Scientist: The target is the YdhG-like domain-containing protein from Bifidobacterium crudilactis: MNKAIGREGTPANTDTTGEASIDEYIAAQRTPAQERLRLIRSAFAQALPDAQERISWRMPTYWQGRNIIHFASFQHHIGIYPGDKAVTHFAAQLQEFRTGKGSIVIDDEQDLPLELLTEMAVWCLSAYGK

The starting nanobody, numbered sequentially along its chain, is: QWQLVESGGGLVQAGGSLRLSCTASGRTDSFNAAGWYRQTAGNEREWVAFIILEHYINYADSVKGRFTISRDNAKNTVYLQMNSLKPEDTAVYYCARNRDLDEEDPENLYWGQGTPVTVSS

A model of the two together, with the target as the first chain:
Amino acid sequence: MNKAIGREGTPANTDTTGEASIDEYIAAQRTPAQERLRLIRSAFAQALPDAQERISWRMPTYWQGRNIIHFASFQHHIGIYPGDKAVTHFAAQLQEFRTGKGSIVIDDEQDLPLELLTEMAVWCLSAYGK
Amino acid sequence: QWQLVESGGGLVQAGGSLRLSCTASGRTDSFNAAGWYRQTAGNEREWVAFIILEHYINYADSVKGRFTISRDNAKNTVYLQMNSLKPEDTAVYYCARNRDLDEEDPENLYWGQGTPVTVSS
Repeated sequence: MNKAIGREGTPANTDTTGEASIDEYIAAQRTPAQERLRLIRSAFAQALPDAQERISWRMPTYWQGRNIIHFASFQHHIGIYPGDKAVTHFAAQLQEFRTGKGSIVIDDEQDLPLELLTEMAVWCLSAYGK
Repeated sequence: QWQLVESGGGLVQAGGSLRLSCTASGRTDSFNAAGWYRQTAGNEREWVAFIILEHYINYADSVKGRFTISRDNAKNTVYLQMNSLKPEDTAVYYCARNRDLDEEDPENLYWGQGTPVTVSS
């Protein structure tokens, strides 16, 4: 929080070389990935109607009192970052996807699990949100 | 709170290399994001690089191709390898970490004390 309003209390990760919005982020990605990213964005926006879209950690992010969930595009997959508790909670439904501690990998060849992603976003808000 | 200790700074000639280290002490098994920032006198801290989990890595454009961030989870240490150093890289370098991806604001990060780097021409 900046004191005295508008001073240098802004996040250090806001730089001039990164994309400033989810629209800009998606437009900068490989053409084949762009539509998949729009579908994920639509699913998250629908799941979290009161959340703010932002770029955090250089990733598309949904924020509601804190960062709730992120996603990012890679050369051959999309990463979803719902946090380690969410990956653990949804483990049975994530068996076809590679997962890390707080990450889910959706390869380009896999169908997007949009319904699961919607459920996960709602769960993250309930578990993490205010 | 865990304590972050940076090391590896110093004086180096332009074109040279330095490797910064940031080791967390105490209970350190849940850092999901780690980064390096730098600050010159009279300016805001400038983001340099971060690593999220094991492989989501990003660099500021001014250091791409010259700097490499990495982590060693067994040692709870994050590194910044700085090659082809320029006088413009002169700054105090700070390590920062977050347990989750919940907030990226500087006030919500855990910070080290900083390690000075001077690059002479």

Colleague: Every structure and binding outcome here is computed, and none is measured.

Scientist: The binder's F50, in CDR2, rests on target W57 and R58. Its D102, in CDR3, lies against target R66 and pairs backbones with N67. Would F50I with D102G make the binder better?

Colleague: Probably not; predicted binding looks worse, so the starting design remains the parent. No reliable pose emerges to explain why. Isoleucine offers less flat surface and glycine may loosen the loop, so either could contribute.

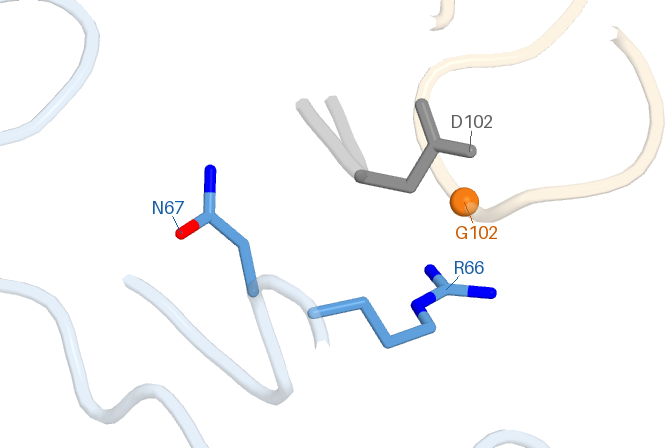
Binder mutation D102G is overlaid on the parent's pose near target R66 and N67, with the old side chain gray, the new residue orange and the target blue. These views use one predicted model apiece and draw its polar contacts as dashes; only those that persist from model to model count as bonds in the text.

Scientist: In CDR3, E104 lies against target W57 and hydrogen-bonds to its backbone and to S56, while binder P106 makes no lasting contact. Suppose I claim that E104V with P106V beats the parent. Agree or disagree?

Colleague: Disagree; it is predicted to bind worse, and both are dropped. The pose is too uncertain to read. Valine cannot make glutamate's side-chain hydrogen bonds, though losing proline's stiffness could also matter.

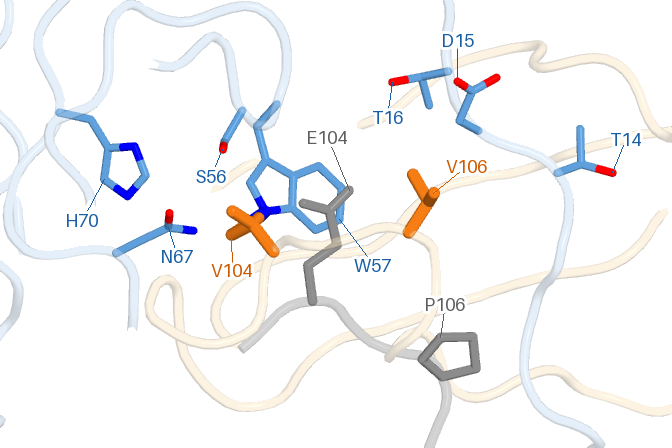
Binder mutations E104V and P106V are shown with target S56, W57, N67 and H70.

Scientist: In CDR2, L53 touches target Y81, G102 and S103, and H55 grazes target F74. What would you anticipate from L53Y with H55D?

Colleague: A predicted improvement, making this candidate the parent. Y53 lies against target Y81, K101 and G102, while D55 brushes target Y81. The pose shifts: binder E103 gains a salt bridge to target R54 and contact with W63, and binder D102 trades target R66 and N67 for a backbone hydrogen bond to W57. Tyrosine's broad ring may suit its patch, but the mutations' effects cannot be separated here.

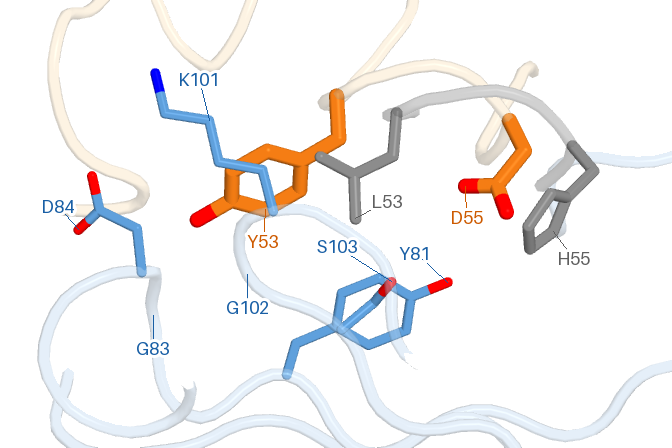
Binder mutations L53Y and H55D are shown with target Y81, K101, G102 and S103.

Scientist: That tyrosine now covers target Y81, K101 and G102. Should Y53H go into the affinity-maturation round?

Colleague: No; it seems to undermine predicted binding, so tyrosine stays. Of those neighbours, histidine keeps only target G102. Its smaller, more polar ring probably cannot span the patch.

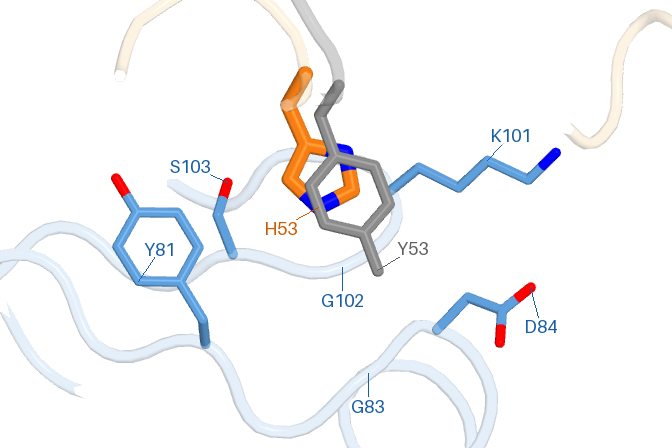
Binder mutation Y53H appears beside target Y81, K101, G102 and S103.

Scientist: In this parent, F50 and the CDR3 residue N98 both lean on target W57. Would F50M with N98A make the binder better?

Colleague: Probably, yes; predicted binding improves, and both carry forward. Both new residues touch target W57, and M50 also reaches target R58. Binder D102 returns to target R66 and N67, giving up its W57 bond, while binder E103 leaves target R54 and W63. Flexible methionine or small, nonpolar alanine may fit the tryptophan more comfortably, but neither can take the credit alone.

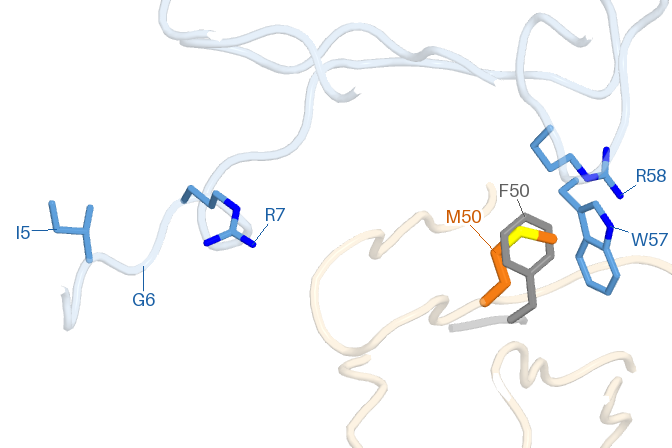
Binder mutation F50M is shown with target W57 and R58.

Scientist: A33, in CDR1, touches target W57, and Y53 still covers target Y81, K101 and G102. I claim A33V with Y53L binds better than the parent. Do you agree?

Colleague: I disagree; it is predicted to bind far worse, and the parent stands. V33 still meets target W57, but L53 retains only target G102. As the pose moves, binder S30 loses its hydrogen bond to target K101, and binder Y56 loses those to the target backbone. Removing the tyrosine ring may unseat CDR2, though valine's added bulk could contribute.

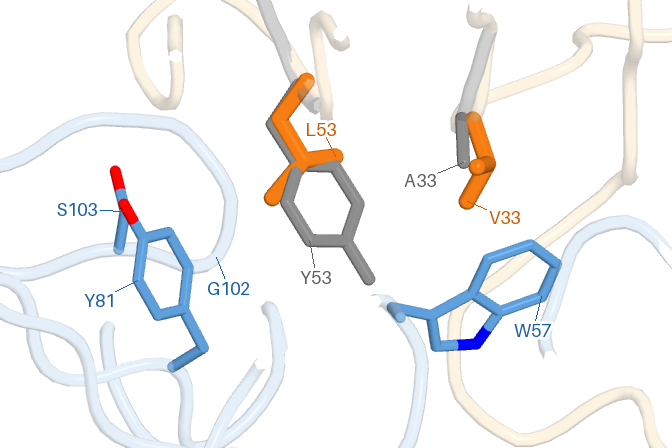
Binder mutations Y53L and A33V appear near target W57, Y81 and G102, with the parent overlaid on the new pose.

Scientist: Y56, in CDR2, hydrogen-bonds to the backbone of target W57 and R58 and nestles against M59, A72, F74 and Y81. L101, in CDR3, touches target W57 and H70, with backbone hydrogen bonds to W57 and N67. What would you expect from Y56V with L101V?

Colleague: A large decline in predicted binding, so neither is kept. V56 touches only target Y81. V101 keeps its packing partners, with backbone bonds now to target N67 and H70, but binder D102 loses target R66 and N67. Valine seems too short to replace the tyrosine, although the CDR3 mutation may share the blame.

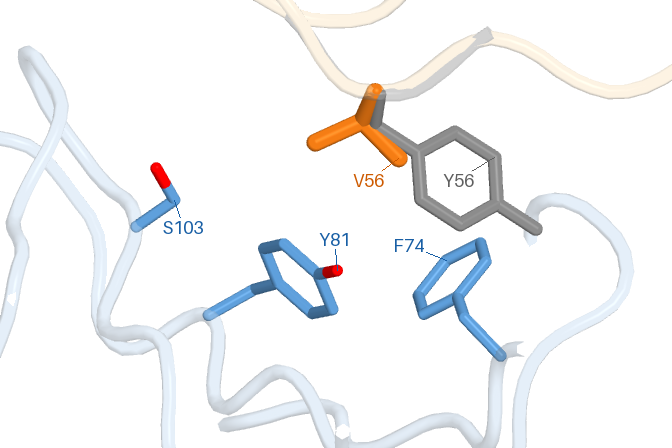
Binder mutation Y56V appears near target F74, Y81 and S103, with the parent overlaid on the new pose.

Scientist: Binder A33 touches target W57, and M50 touches target W57 and R58. Should A33V with M50F go into affinity maturation?

Colleague: Optional; predicted binding seems unaffected, and the parent is retained. Both positions keep their partners, suggesting some latitude in hydrophobic shape. Unless these mutations offset each other, this also points to Y53L as the likelier problem in the earlier pairing with A33V.

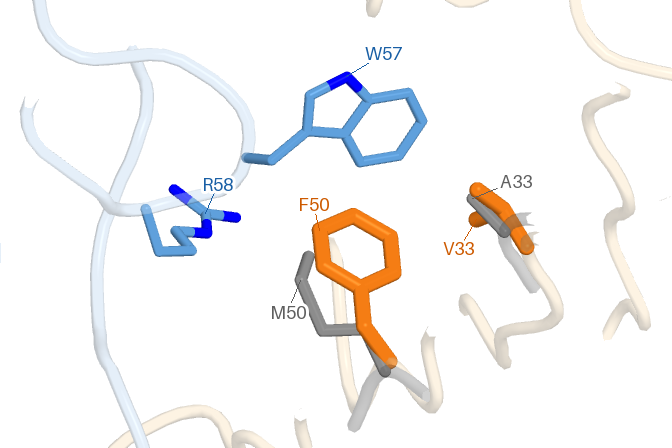
Binder mutations M50F and A33V are shown with target W57 and R58.

Scientist: The binder's I57, in CDR2, only skims target F74. Would I57L improve things?

Colleague: Probably, yes; it is predicted to bind better and becomes the parent. The pose shifts, yet L57 makes no persistent contact with the target, so its contacts do not explain the gain.

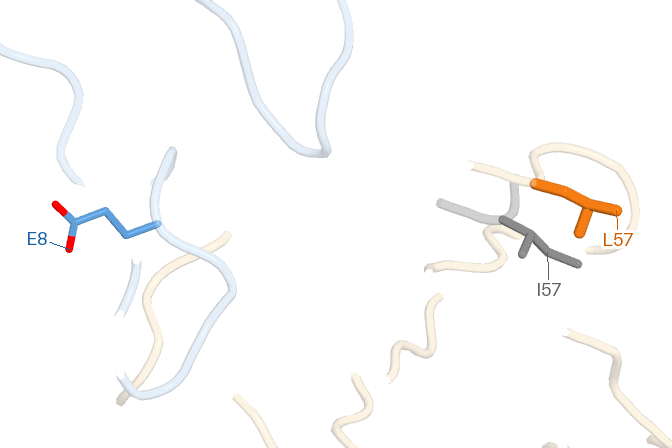
Binder mutation I57L is shown with target E8.

Scientist: Also in CDR2, I52 rests on target W57, and N58 just grazes target R58. My claim is that I52L with N58W beats the parent. Agree or disagree?

Colleague: Disagree; modelled binding is far worse, and both are discarded. L52 moves onto target M59, while the new tryptophan spreads over target P11, W57, R58 and M59. Binder M50 loses target R58, and binder Y56 loses target A72 and its bond to the W57 backbone. The new packing may come at the expense of better interactions.

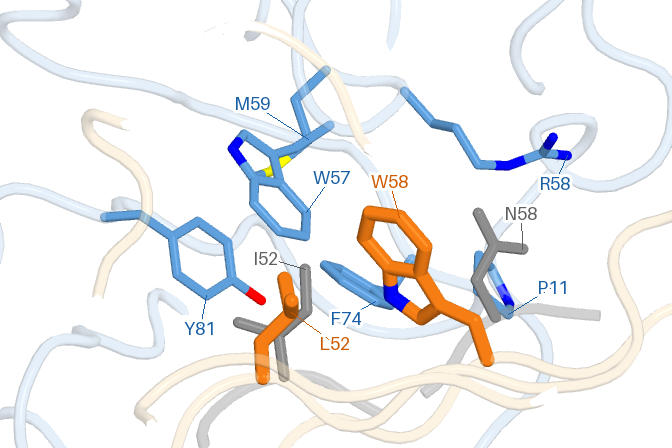
Binder mutations N58W and I52L appear with target P11, W57, R58 and M59.

Scientist: If you tried I52F alone, replacing that isoleucine against target W57, what would you anticipate?

Colleague: A steep predicted decline, so isoleucine stays. F52 reaches target W57, M59, H70 and Y81, and new hydrogen bonds form elsewhere. However, binder N32 and Y53 both lose target K101, and M50 loses target R58. The larger ring probably pushes the binder into a poorer fit despite touching more residues.

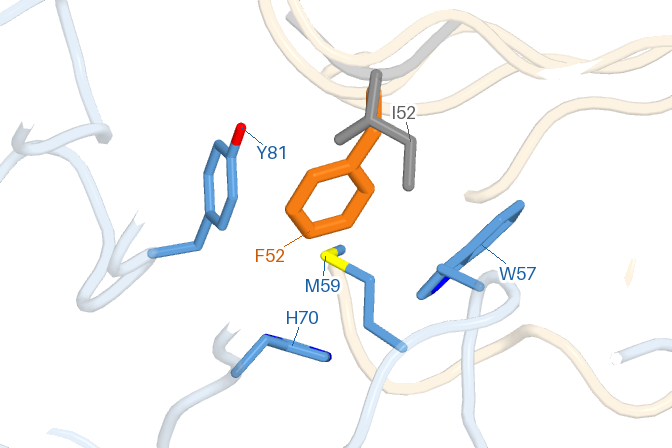
Binder mutation I52F is shown among target W57, M59, H70 and Y81.

Scientist: Binder Y56 bonds to the backbone of target W57 and R58 and lies against M59, A72, F74 and Y81. Binder E104 bonds to target S56 and W57. Should Y56R with E104P go forward?

Colleague: No; the pair seems to weaken predicted binding. R56 preserves the packing partners but bonds only to target R58's backbone. P104 touches target W57 without hydrogen bonding, and binder D102 loses its backbone pairing with target N67. A new salt bridge from binder D100 to target R66 apparently cannot make up for the missing bonds.

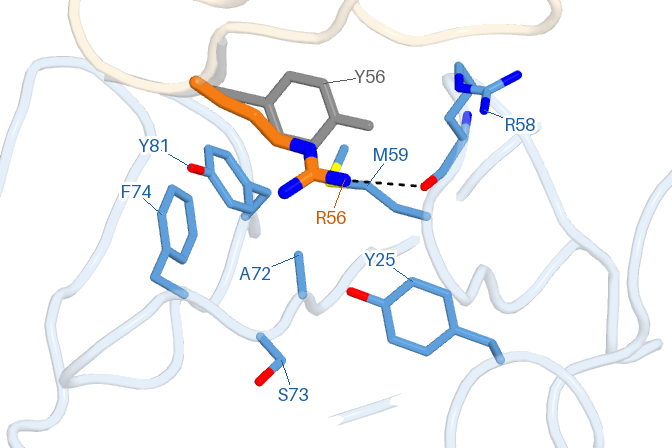
Binder mutation Y56R is shown with target R58, M59, A72, F74 and Y81.

Scientist: Back at Y53, which sits over target Y81, K101 and G102, would Y53I make a better binder?

Colleague: Probably not; the prediction is far worse, and tyrosine remains. I53 touches only target Y81. Hydrogen bonds also disappear between binder N32 and target K101, binder D55 and target S103, and binder Y56 and target W57. Taken with histidine and leucine, this suggests that a large ring is needed to span the patch and steady its neighbours.

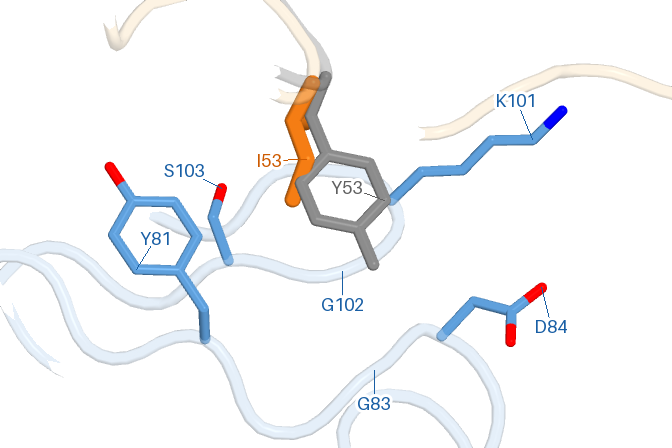
Binder mutation Y53I appears with target Y81, K101, G102 and S103.

Scientist: Binder L57 has no regular partner, whereas E104 bonds to target S56 and W57. I claim L57Y with E104Y is better than the parent. Do you agree?

Colleague: I disagree; it is expected to bind far worse, so the parent holds. Y57 merely brushes target F74, and Y104 has no lasting contact. Binder Y56 and D102 lose their bonds to target R58 and N67, respectively. Losing glutamate's polar anchor is a plausible cause, though it is not isolated.

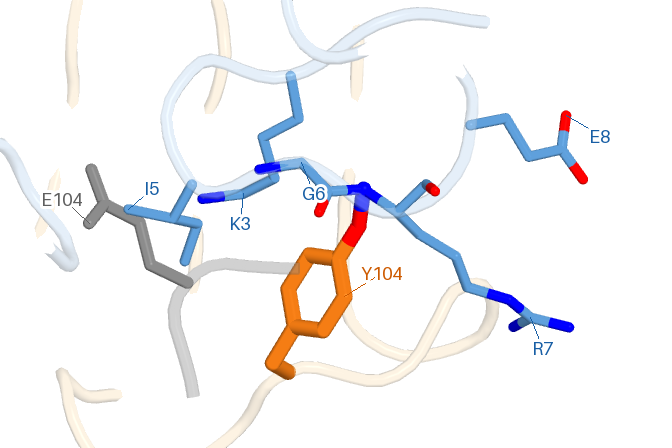
Binder mutation E104Y appears near target K3, I5, G6, R7 and E8, with the parent overlaid on the new pose.

Scientist: Neither L57 in CDR2 nor P106 in CDR3 consistently touches the target. What would you anticipate from L57V with P106S?

Colleague: A decline in computed binding, so neither is adopted. The pose moves, but the replacements also lack stable contacts, leaving the result unexplained. Altered loop shape or flexibility is one possibility.

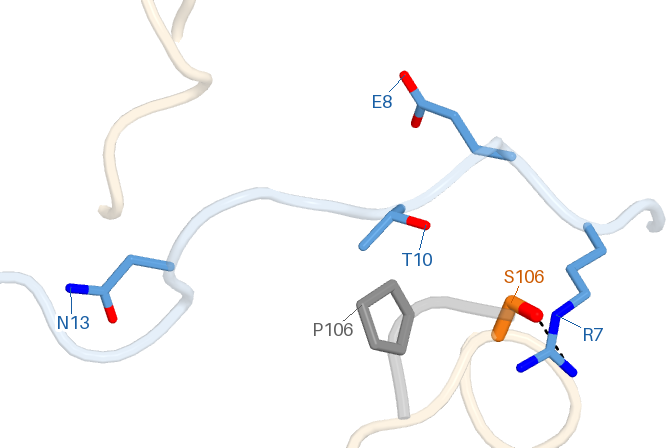
Binder mutation P106S is shown with target R7, E8, T10 and N13.

Scientist: Binder N58 makes only glancing contact with target R58. Should N58E go into the maturation round?

Colleague: No; it seems to reduce predicted binding. E58 does settle against the arginine, but no salt bridge appears despite the opposite charges. Binder Y56 loses target A72 and its bond to W57's backbone, while binder D100 approaches the similarly negative target D84. Those costs probably outweigh the added contact.

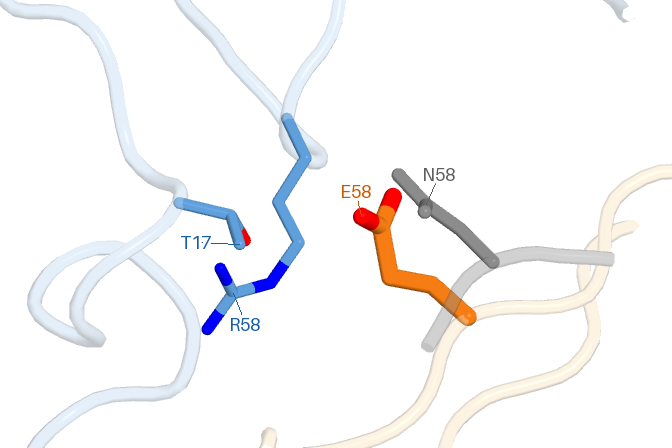
Binder mutation N58E appears with target T17 and R58.

Scientist: Binder L101 lies against target W57 and H70, with backbone bonds to W57 and N67, and binder E104 bonds to target S56 and W57. Would L101V with E104M make the binder better?

Colleague: Probably not; predicted binding looks far worse, and the parent stays. V101 keeps only target H70. M104 touches target W57 and H70 and bonds to W57 through its own backbone, but the S56 bond is gone. Binder D102 gains a salt bridge to target R66 while losing N67, and binder A98 leaves target W57. Together, the mutations seem to disturb how CDR3 wraps the tryptophan.

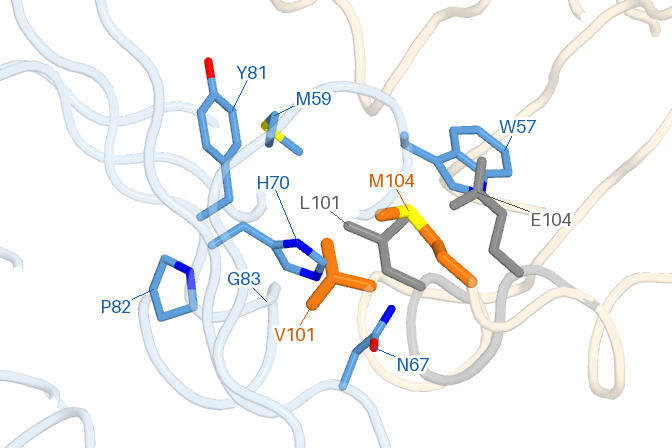
Binder mutations E104M and L101V are shown with target W57, M59, N67 and H70.

Scientist: Which candidate is best overall?

Colleague: The one carrying F50M, L53Y, H55D, I57L and N98A. It is predicted to bind far better than the start, with moderate confidence in the modelled interface. Its sequence is: QWQLVESGGGLVQAGGSLRLSCTASGRTDSFNAAGWYRQTAGNEREWVAMIIYEDYLNYADSVKGRFTISRDNAKNTVYLQMNSLKPEDTAVYYCARARDLDEEDPENLYWGQGTPVTVSS

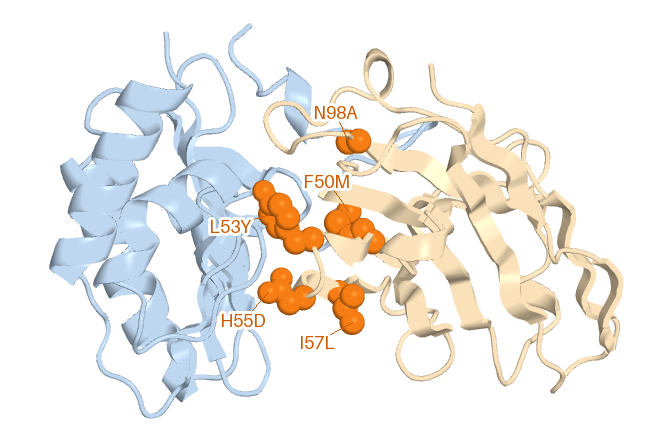
The whole complex shows the target in pale blue and the binder in pale orange, with side chains that differ from the start as orange spheres.

Scientist: So what does this target want from a binder?

Colleague: The predictions favor a mostly nonpolar cradle around target W57, formed by binder A33, M50, I52, A98, L101 and L109, with W47 and M50 against target R58. Binder positions 33 and 50 tolerate valine and phenylalanine together, whereas 52 does best with isoleucine among the residues tried.

They also favor two CDR2 tyrosines: Y53 across target Y81, K101 and G102, and Y56 against target M59, A72, F74 and Y81 while bonding to the backbone of W57 and R58. Hydrogen bonds surround this core, linking binder N32 to target K101, D55 to target S103, D102's backbone to target N67, and E104 to target S56 and W57. Leucine is preferred at binder position 57, for reasons the contacts leave open.

In the binder, the predictions argue against smaller residues at 53, phenylalanine at 52, and glutamate at 58. Candidates replacing Y56, L101, D102, E104 or P106 also fare worse, though always with a second mutation present. Extra contacts appear to offer little when they dislodge the two tyrosines or the hydrogen bonds to the target's backbone.